# A nanobody against the strand edges of an NPCBM/NEW2 domain

The site on this NPCBM/NEW2 domain-containing protein, from Pseudonocardiaceae, posed a mixed chemical problem. Its strands offered backbone groups for hydrogen bonding, with aromatic and aliphatic side chains beside them and charged residues nearby. A binder had to cover the nonpolar surface while leaving the polar groups with a partner or with access to water.

Target sequence: MELDTSNGDTGPGDGPPIVIGGVKYAKGLGAHAPSVIEYYTDSRCTSVTADVGIDDGQGTNGTGTFEIWADGRKVTDSATVTNQMPAKALSADVTGATFVRLVTTDAGDNKNYDHTDWGNARITCS

Starting nanobody (VHH) sequence: EVQLVESGGGLVQTGGSLRLSCTASGSDTDFLQMGWYRQVPGTQYELVAGIISSRRTYYEDSVKGRFTISRDNAKNTLYLQMNSLKPEDTGMYYCAGVQIGELPLSWGQGTQVTVSS

Co-folded model of the target and the binder:
Amino acid sequence: MELDTSNGDTGPGDGPPIVIGGVKYAKGLGAHAPSVIEYYTDSRCTSVTADVGIDDGQGTNGTGTFEIWADGRKVTDSATVTNQMPAKALSADVTGATFVRLVTTDAGDNKNYDHTDWGNARITCS
Amino acid sequence: EVQLVESGGGLVQTGGSLRLSCTASGSDTDFLQMGWYRQVPGTQYELVAGIISSRRTYYEDSVKGRFTISRDNAKNTLYLQMNSLKPEDTGMYYCAGVQIGELPLSWGQGTQVTVSS
């Protein structure tokens, strides 16, 4: 997982920019499906938003899903997204959650091509 | 924007100790909570320890009693003291945080911890 870049495969901080469907994101999280990124939110947060998709650096046949979980409850998902699709906006009400999880899956395809990006991932807390 | 930079990783023998540091810099360093995560290659990211602004702490069961998280607000630095290290603790350790307000999720670039037998 890389901050503000697509996830490279050899070392920290060596990934390319996050680009989804031709749109560059200066901020975000780059991962490879399957992945789970968990935050301890202690019931202090209300919402998570992100523009999600398969990184344009993925070759062909990239597929995956993006899910946002509030504790044990899946709040929203992207359904299956594929290479070169425009980013899909996700918004999740995570009010009351002790843990928030950002989950990616490979949707049953060849996982070597599933560069999954959370473009401009943001959280609202008080 | 905030940047998180980890340091203090390295190679250590079983039973040894390391202290990880994560320094926050930038225009908004007011964190609701900060935490340490780790990834063993080929596995998912695991929350190891967390601390919130009320000083409540969280530890994953396998590190409880061996690791101590702390924060120095004057230095904008989060620490993880790791004692009695085991080969199972080997992994890339990341500092991450949640800020007060509507802000981007923050992660560092990681520091490697390798525990040899």
């Amino acid at each position: 997982m890389e901050l503000d870049t697509s996830n490279g495969d050899t070392g920290p901080g060596d990934g390319p920019p996050i680009v989804i469907g031709g749109v560059k994101y200066a901020k975000g999280l780059g991962a490879h499906a399957p992945s789970v990124i968990e935050y301890y939110t202690d019931s202090r947060c209300t919402s998570v938003t992100a523009d999600v998709g398969i990184d344009d650096g993925q070759g062909t046949n990239g597929t995956g899903t993006f899910e946002i979980w509030a504790d044990g409850r899946k709040v929203t998902d992207s359904a299956t997204v594929t290479n070169q699709m425009p980013a899909k906006a996700l918004s999740a009400d995570v009010t009351g959650a002790t843990f928030v999880r950002l989950v990616t899956t490979d949707a049953g395809d060849n996982k070597n091509y599933d560069h999954t990006d959370w473009g401009n991932a943001r959280i609202t807390c008080s | 924007e905030v940047q998180l930079v980890e340091s203090g990783g390295g190679l250590v023998q079983t039973g040894g100790s390391l202290r990880l540091s994560c320094t926050a810099s930038g225009s908004d360093t007011d964190f609701l909570q900060m935490g340490w995560y780790r990834q063993v290659p080929g596995t998912q990211y695991e929350l190891v320890a967390g601390i919130i602004s009320s000083r409540r702490t969280y530890y994953e069961d396998s590190v409880k009693g061996r690791f101590t998280i702390s924060r120095d607000n004057a230095k904008n630095t989060l620490y993880l003291q790791m004692n009695s290290l085991k080969p199972e603790d080997t992994g890339m350790y990341y500092c991450a945080g949640v800020q007060i307000g509507e802000l981007p999720l923050s992660w560092g670039q990681g520091t490697q911890v390798t525990v040899s037998s």

All structures and outcomes were computed rather than measured, with each outcome reflecting how a predictive model rated the variant's interface. Residues are numbered sequentially along each chain, not by an antibody scheme.

In the starting model, the binder's CDR3 ran along target residues A121 to S126, while CDR1 and CDR2 met target Y40, D42 and R44. The framework also took part, with binder Y37 against target E38 and binder W107 on a patch that included target L29, I37 and Y39. A script chose the mutations, all in the binder, and each variant was compared with the best design so far, called the working design.

## CDR1 beside target Y40

Variant 1, Q to V at position 33, ranked higher than the starting design. The glutamine in CDR1 had rested against target Y40 and hydrogen bonded to its backbone. Valine kept only the packing, while binder Y37 moved its hydrogen bond from the backbone of target E38 to that of Y40 and gained contact with target Y39. A compact nonpolar residue may have suited the aromatic ring, with a neighbor satisfying the backbone. This variant became the working design.

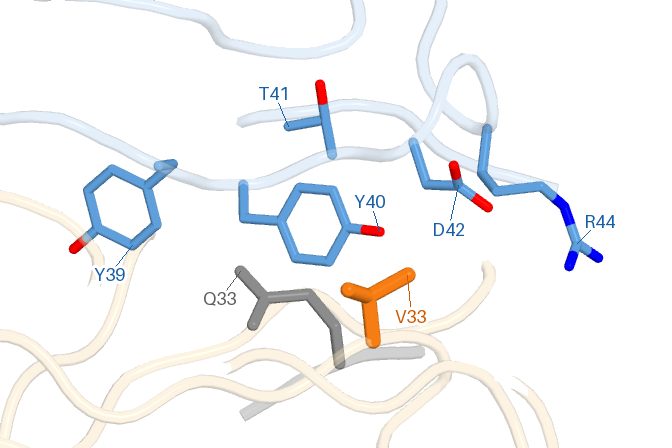
Q to V at position 33 near target Y39, Y40 and D42, with the old side chain gray, the new one orange and target residues blue. Here and below, any dashes link polar atoms that lie close in one sampled model; the description keeps to bonds found in a majority of the models.

## CDR3 and CDR2 at the nonpolar patches and charged rim

Variant 2 combined E to I at position 102 with L to I at position 105 and scored far below the working design. In CDR3, E102 had formed a salt bridge and a backbone hydrogen bond with target R122, whereas I102 only lay against target T124. Binder I105 still touched target Y39 and I123, but lacked leucine's contact with target L29 and its backbone pairing with target A121. The lost charge, the branching near the backbone, or both could have been responsible.

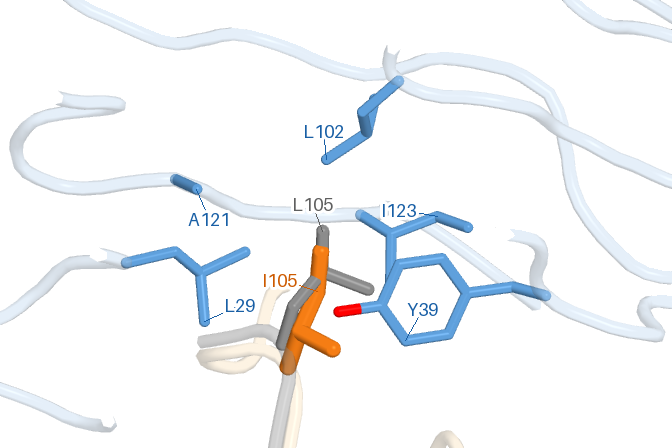
L to I at position 105, among target L29, Y39, A121 and I123.

Variant 3, I to F at position 52 with L to I at position 105, was predicted to be strongly deleterious. Binder I52 in CDR2 had sat against target Y40 and D42, and L105 against target L29, Y39 and I123. The variant could not be placed reliably on the target, so there were no new contacts to interpret. Its sharing I105 with variant 2 cast suspicion on that mutation without isolating it.

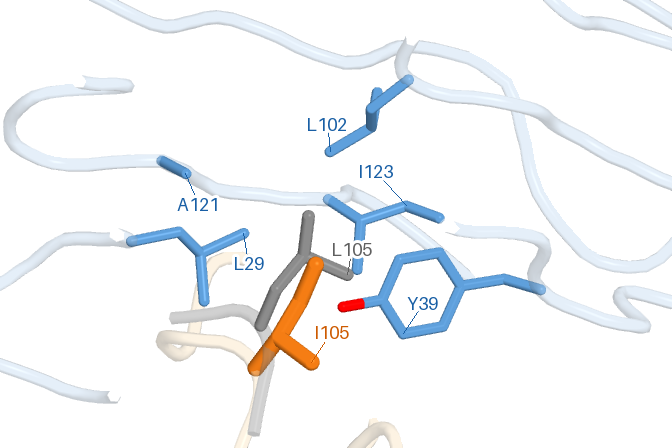
L to I at position 105, shown with target L29, Y39, L102, A121 and I123.

With R to F at position 56 alone, variant 4 ranked far lower. The arginine in CDR2 had made a salt bridge with target D42, and phenylalanine found no stable partner. The salt bridge between binder E102 and target R122 also disappeared. An uncharged ring was probably a poor replacement for a cation facing a carboxylate.

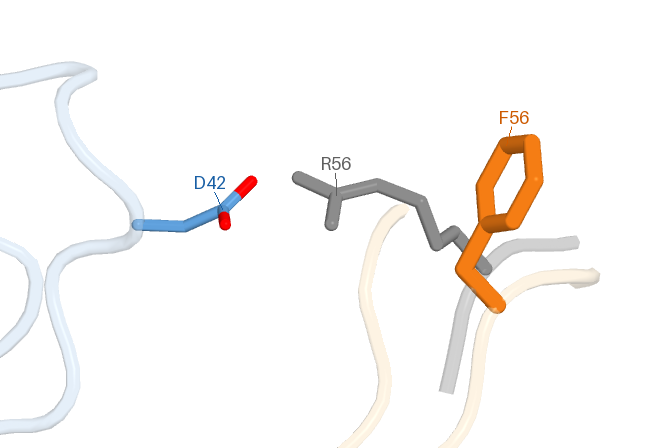
R to F at position 56, beside target D42.

Variant 5 carried R to K at position 56 and Y to K at position 58, and it scored far above the working design. Binder K56 preserved the salt bridge with target D42. K58 lay against target Y40 and F99 as tyrosine had, presumably through the hydrocarbon part of its side chain.

The new contacts appeared in the framework, where the backbone of binder T43 paired with target V36, and that of binder Y45 with target V36 and E38. This fuller pairing along a strand may explain the gain, although binder L32 lost contact with target R44. Neither lysine could be credited separately, and both joined V33 in the working design.

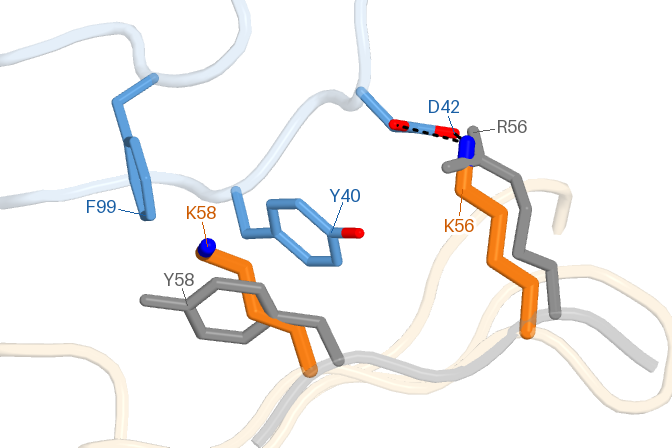
R to K at position 56 and Y to K at position 58, with target Y40, D42 and F99.

Variant 6, K back to Y at position 58 plus P to S at position 104, ranked far lower than this new working design. Tyrosine again covered target Y40 and F99, but binder Y45 lost its backbone pairing with target E38 and its contact with target I37. In CDR3, serine replaced proline's packing against target K27 and R122 with a hydrogen bond to R122. Weaker framework pairing and a more flexible loop were both plausible causes.

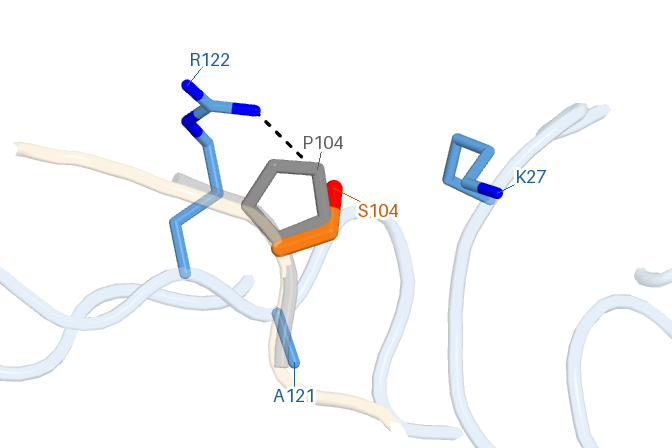
P to S at position 104, near target K27, A121 and R122.

## Around target C125 and the neighboring loops

G to S at position 101, the only mutation in variant 7, was predicted to be deleterious. Both residues made the same backbone hydrogen bond with target C125, so the contacts did not explain the result. Glycine may have allowed a CDR3 conformation or a close approach that a side chain hindered.

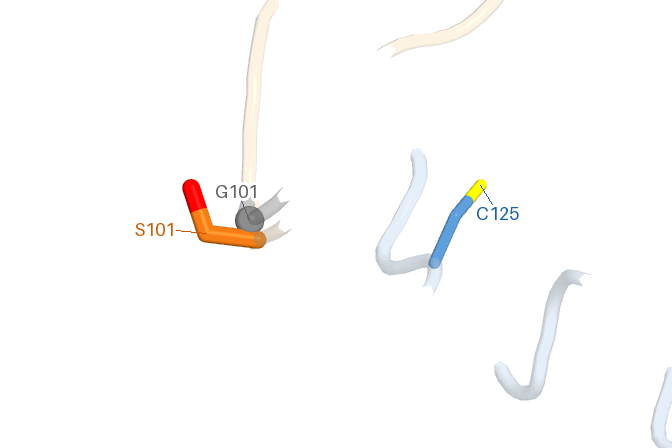
G to S at position 101, next to target C125.

Variant 8 paired Q to D at position 99 with G to S at position 101 and scored far below the working design. Position 99 only grazed target C125 before and after, but this time S101 lost the backbone bond to that residue. Binder L32 also left target C125, and binder E102 lost its salt bridge. Since serine alone had cost less, aspartate appeared to add to the damage, at least in this combination.

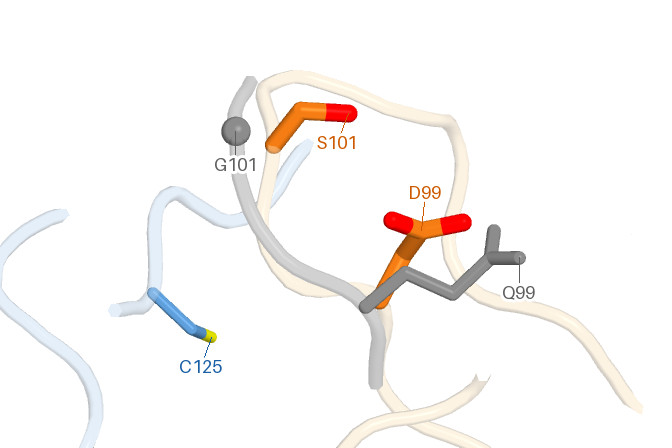
Q to D at position 99 and G to S at position 101, with target C125.

Variant 9, G to R at position 50 and I to R at position 100, ranked far lower. Binder G50 in CDR2 had made only marginal contact with target Y40, as had I100 in CDR3 with target C125. No dependable binding arrangement emerged for the variant. Arginine might have been too bulky for the glycine's place, but neither mutation was tested alone.

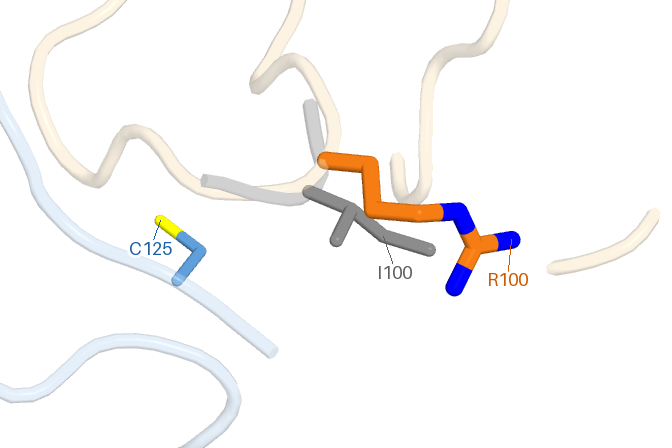
I to R at position 100 near target C125, with the variant laid onto the earlier design's pose.

Together, V to D at position 33 and G to N at position 101 were predicted to be strongly deleterious in variant 10. Aspartate gave up valine's packing and merely skimmed target Y40, T41 and R44, while asparagine kept the backbone bond to target C125. Binder T43 lost its pairing with target V36, and binder E102 its salt bridge. A carboxylate probably suited the aromatic surface poorly, though removing the glycine could also have contributed.

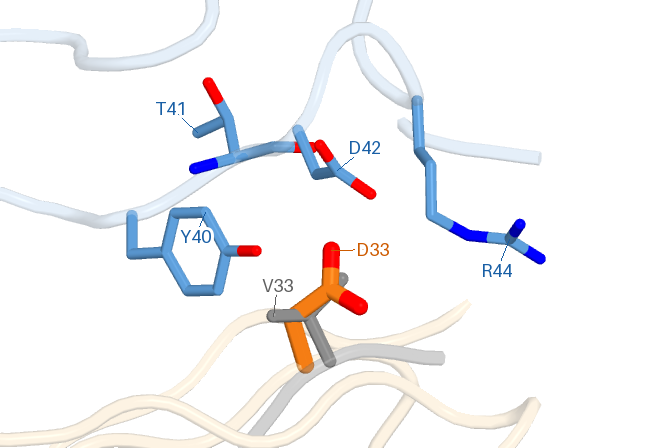
V to D at position 33, with target Y40, T41, D42 and R44.

Variant 11 introduced K to Q at position 58 and P to E at position 104, and it scored far below the working design. The nanobody adopted a different pose. Position 58 left target Y40 and F99 for faint contact with target E2 and L3, and position 104 traded its packing against target K27 and R122 for a hydrogen bond to the backbone of target G28. With the whole binder displaced, these contacts said little about either mutation individually.

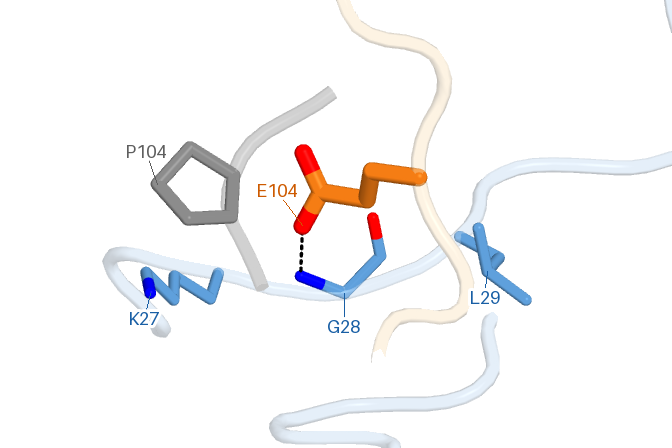
P to E at position 104 near target K27, G28 and L29, with the old binder laid onto the new pose.

## CDR2 position 52 and the middle of CDR3

Variant 12, I to L at position 52 with Q to R at position 99, ranked about level with the working design and was not kept. Leucine covered target Y40 and D42 as isoleucine had, and R99 stayed at the fringe of target C125. Target Y39 lost a hydrogen bond with binder W107 but gained one with the backbone of binder S106. The similar packing and the peripheral place of position 99 may explain the tolerance.

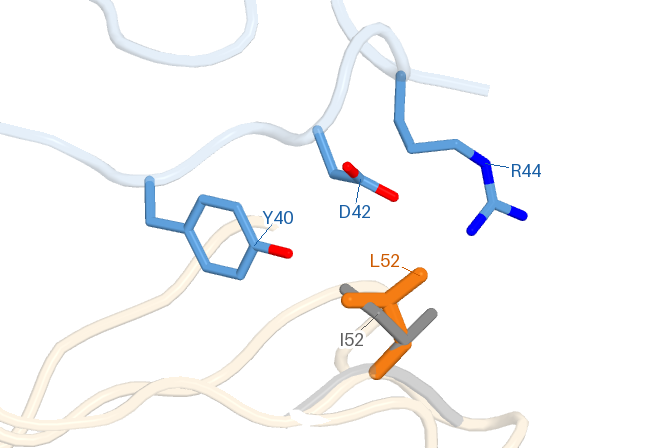
I to L at position 52, with target Y40, D42 and R44.

G to T at position 101 put variant 13 far lower in the ranking. The backbone bond to target C125 survived, and binder L32 and T43 even gained contacts with target R44 and H32, respectively, so the contacts did not account for the drop. That branched threonine cost more than serine fitted the idea of a loop that needed glycine's small size or conformational freedom.

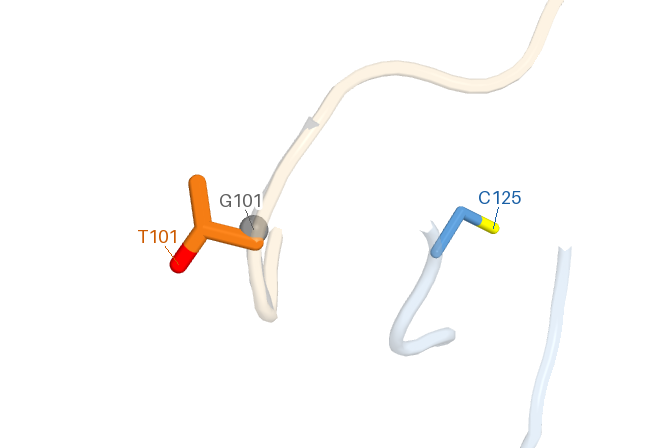
G to T at position 101, beside target C125.

Variant 14, I to L at position 52 alone, was predicted to be neutral. Contact with target Y40 and D42 persisted, suggesting that this spot accepted either aliphatic shape. The result also implied that R99 had made little difference in variant 12. The working design kept isoleucine.

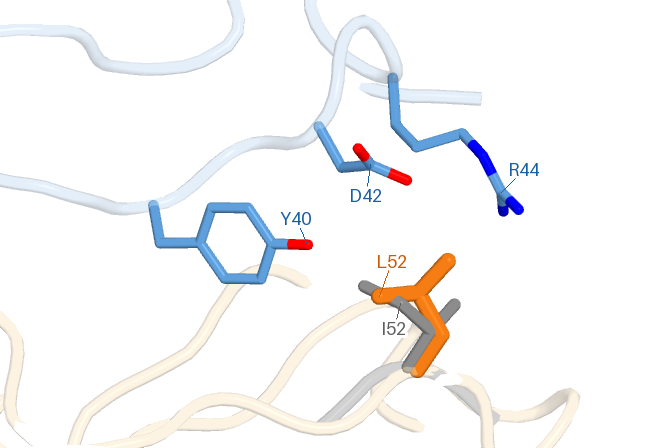
I to L at position 52, near target Y40, D42 and R44.

## The end of CDR3 against target Y39

Variant 15, L to N at position 105, scored below the working design. Leucine had nestled against target Y39, A121 and I123 and paired its backbone with A121. Asparagine only brushed target L29 and A121, and binder V98 lost contact with target C45. Although similar in size, the polar amide was probably a poor match for this nonpolar patch.

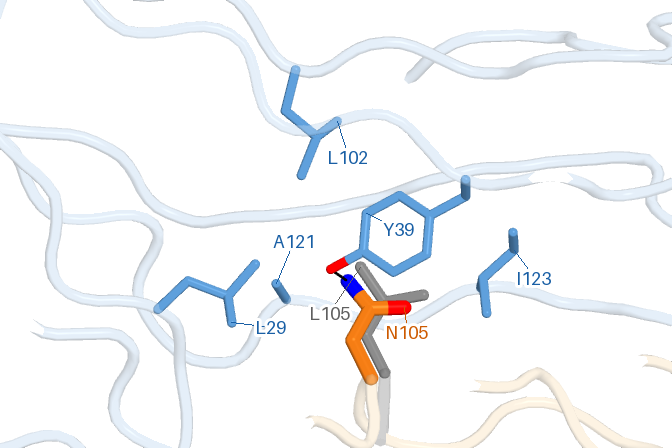
L to N at position 105, among target L29, Y39, A121 and I123.

In variant 16, I to V at position 51 with S to D at position 106 was predicted to be deleterious. Position 51 remained only lightly in touch with target Y40, and position 106 with target Y39. Binder L32 lost its contact with target S126, but the contacts offered no clear explanation and did not separate the two mutations.

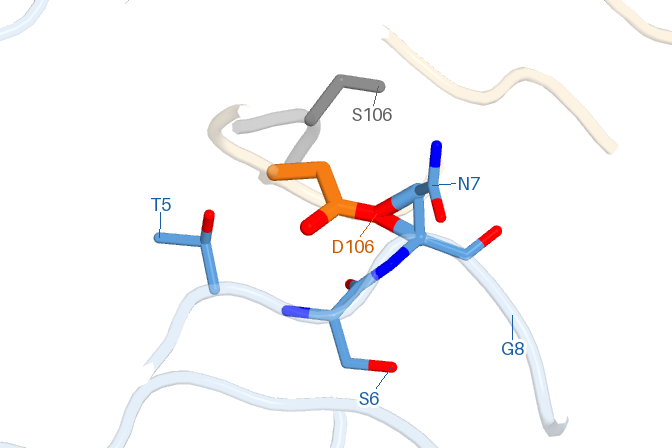
S to D at position 106, with target T5, S6, N7 and G8.

Variant 17, L to I at position 32 and L to R at position 105, ranked far lower. In CDR1, position 32 shifted from target C125 and S126 to target R44. Binder R105 lay against target Y39 and hydrogen bonded to it, but lost leucine's contacts with target A121 and I123. Binder T43's backbone pairing and E102's salt bridge also went. Placing a charge in the nonpolar patch was a plausible cost, although I32 may have shared the blame.

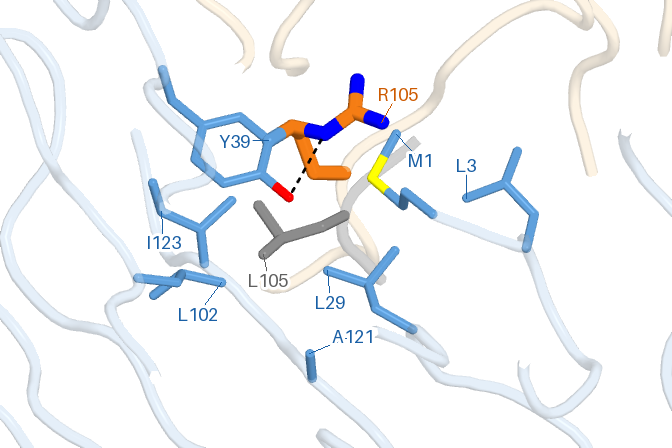
L to R at position 105, with target residues including L29, Y39, A121 and I123.

## The whole interface

The best design overall was variant 5, which ranked far higher than the start and had a confidently predicted interface. It carried Q to V at position 33, R to K at position 56 and Y to K at position 58.

Final sequence: EVQLVESGGGLVQTGGSLRLSCTASGSDTDFLVMGWYRQVPGTQYELVAGIISSRKTKYEDSVKGRFTISRDNAKNTLYLQMNSLKPEDTGMYYCAGVQIGELPLSWGQGTQVTVSS

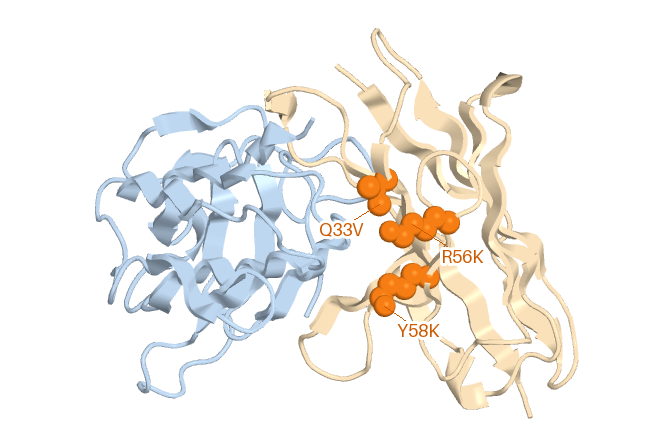
The final complex, with the target pale blue, the binder pale orange and the side chains that differ from the start as orange spheres.

The predictions favored a binder that paired its backbone with two stretches of the target: framework T43 and Y45 along target V36 and E38, and CDR3 G101, L103 and L105 along target C125, I123 and A121. Nonpolar packing accompanied this pairing, with binder V98, L105 and W107 covering the surface around target Y39 and I123, and binder L32 against target C125.

Among the side chains tested singly, the predictions favored a small nonpolar valine at binder position 33, isoleucine or leucine at 52, a positive charge at 56 facing target D42, glycine at 101 and leucine at 105. Lysine at 58 over target Y40 and F99, and glutamate at 102 and proline at 104 beside target R122, were supported only by paired mutations.

The clearest things to avoid were an aromatic ring in place of the charge at 56, a side chain at 101 and a polar residue at 105. Aspartate at 33 or 99 and isoleucine at 105 were also disfavored in the combinations tried.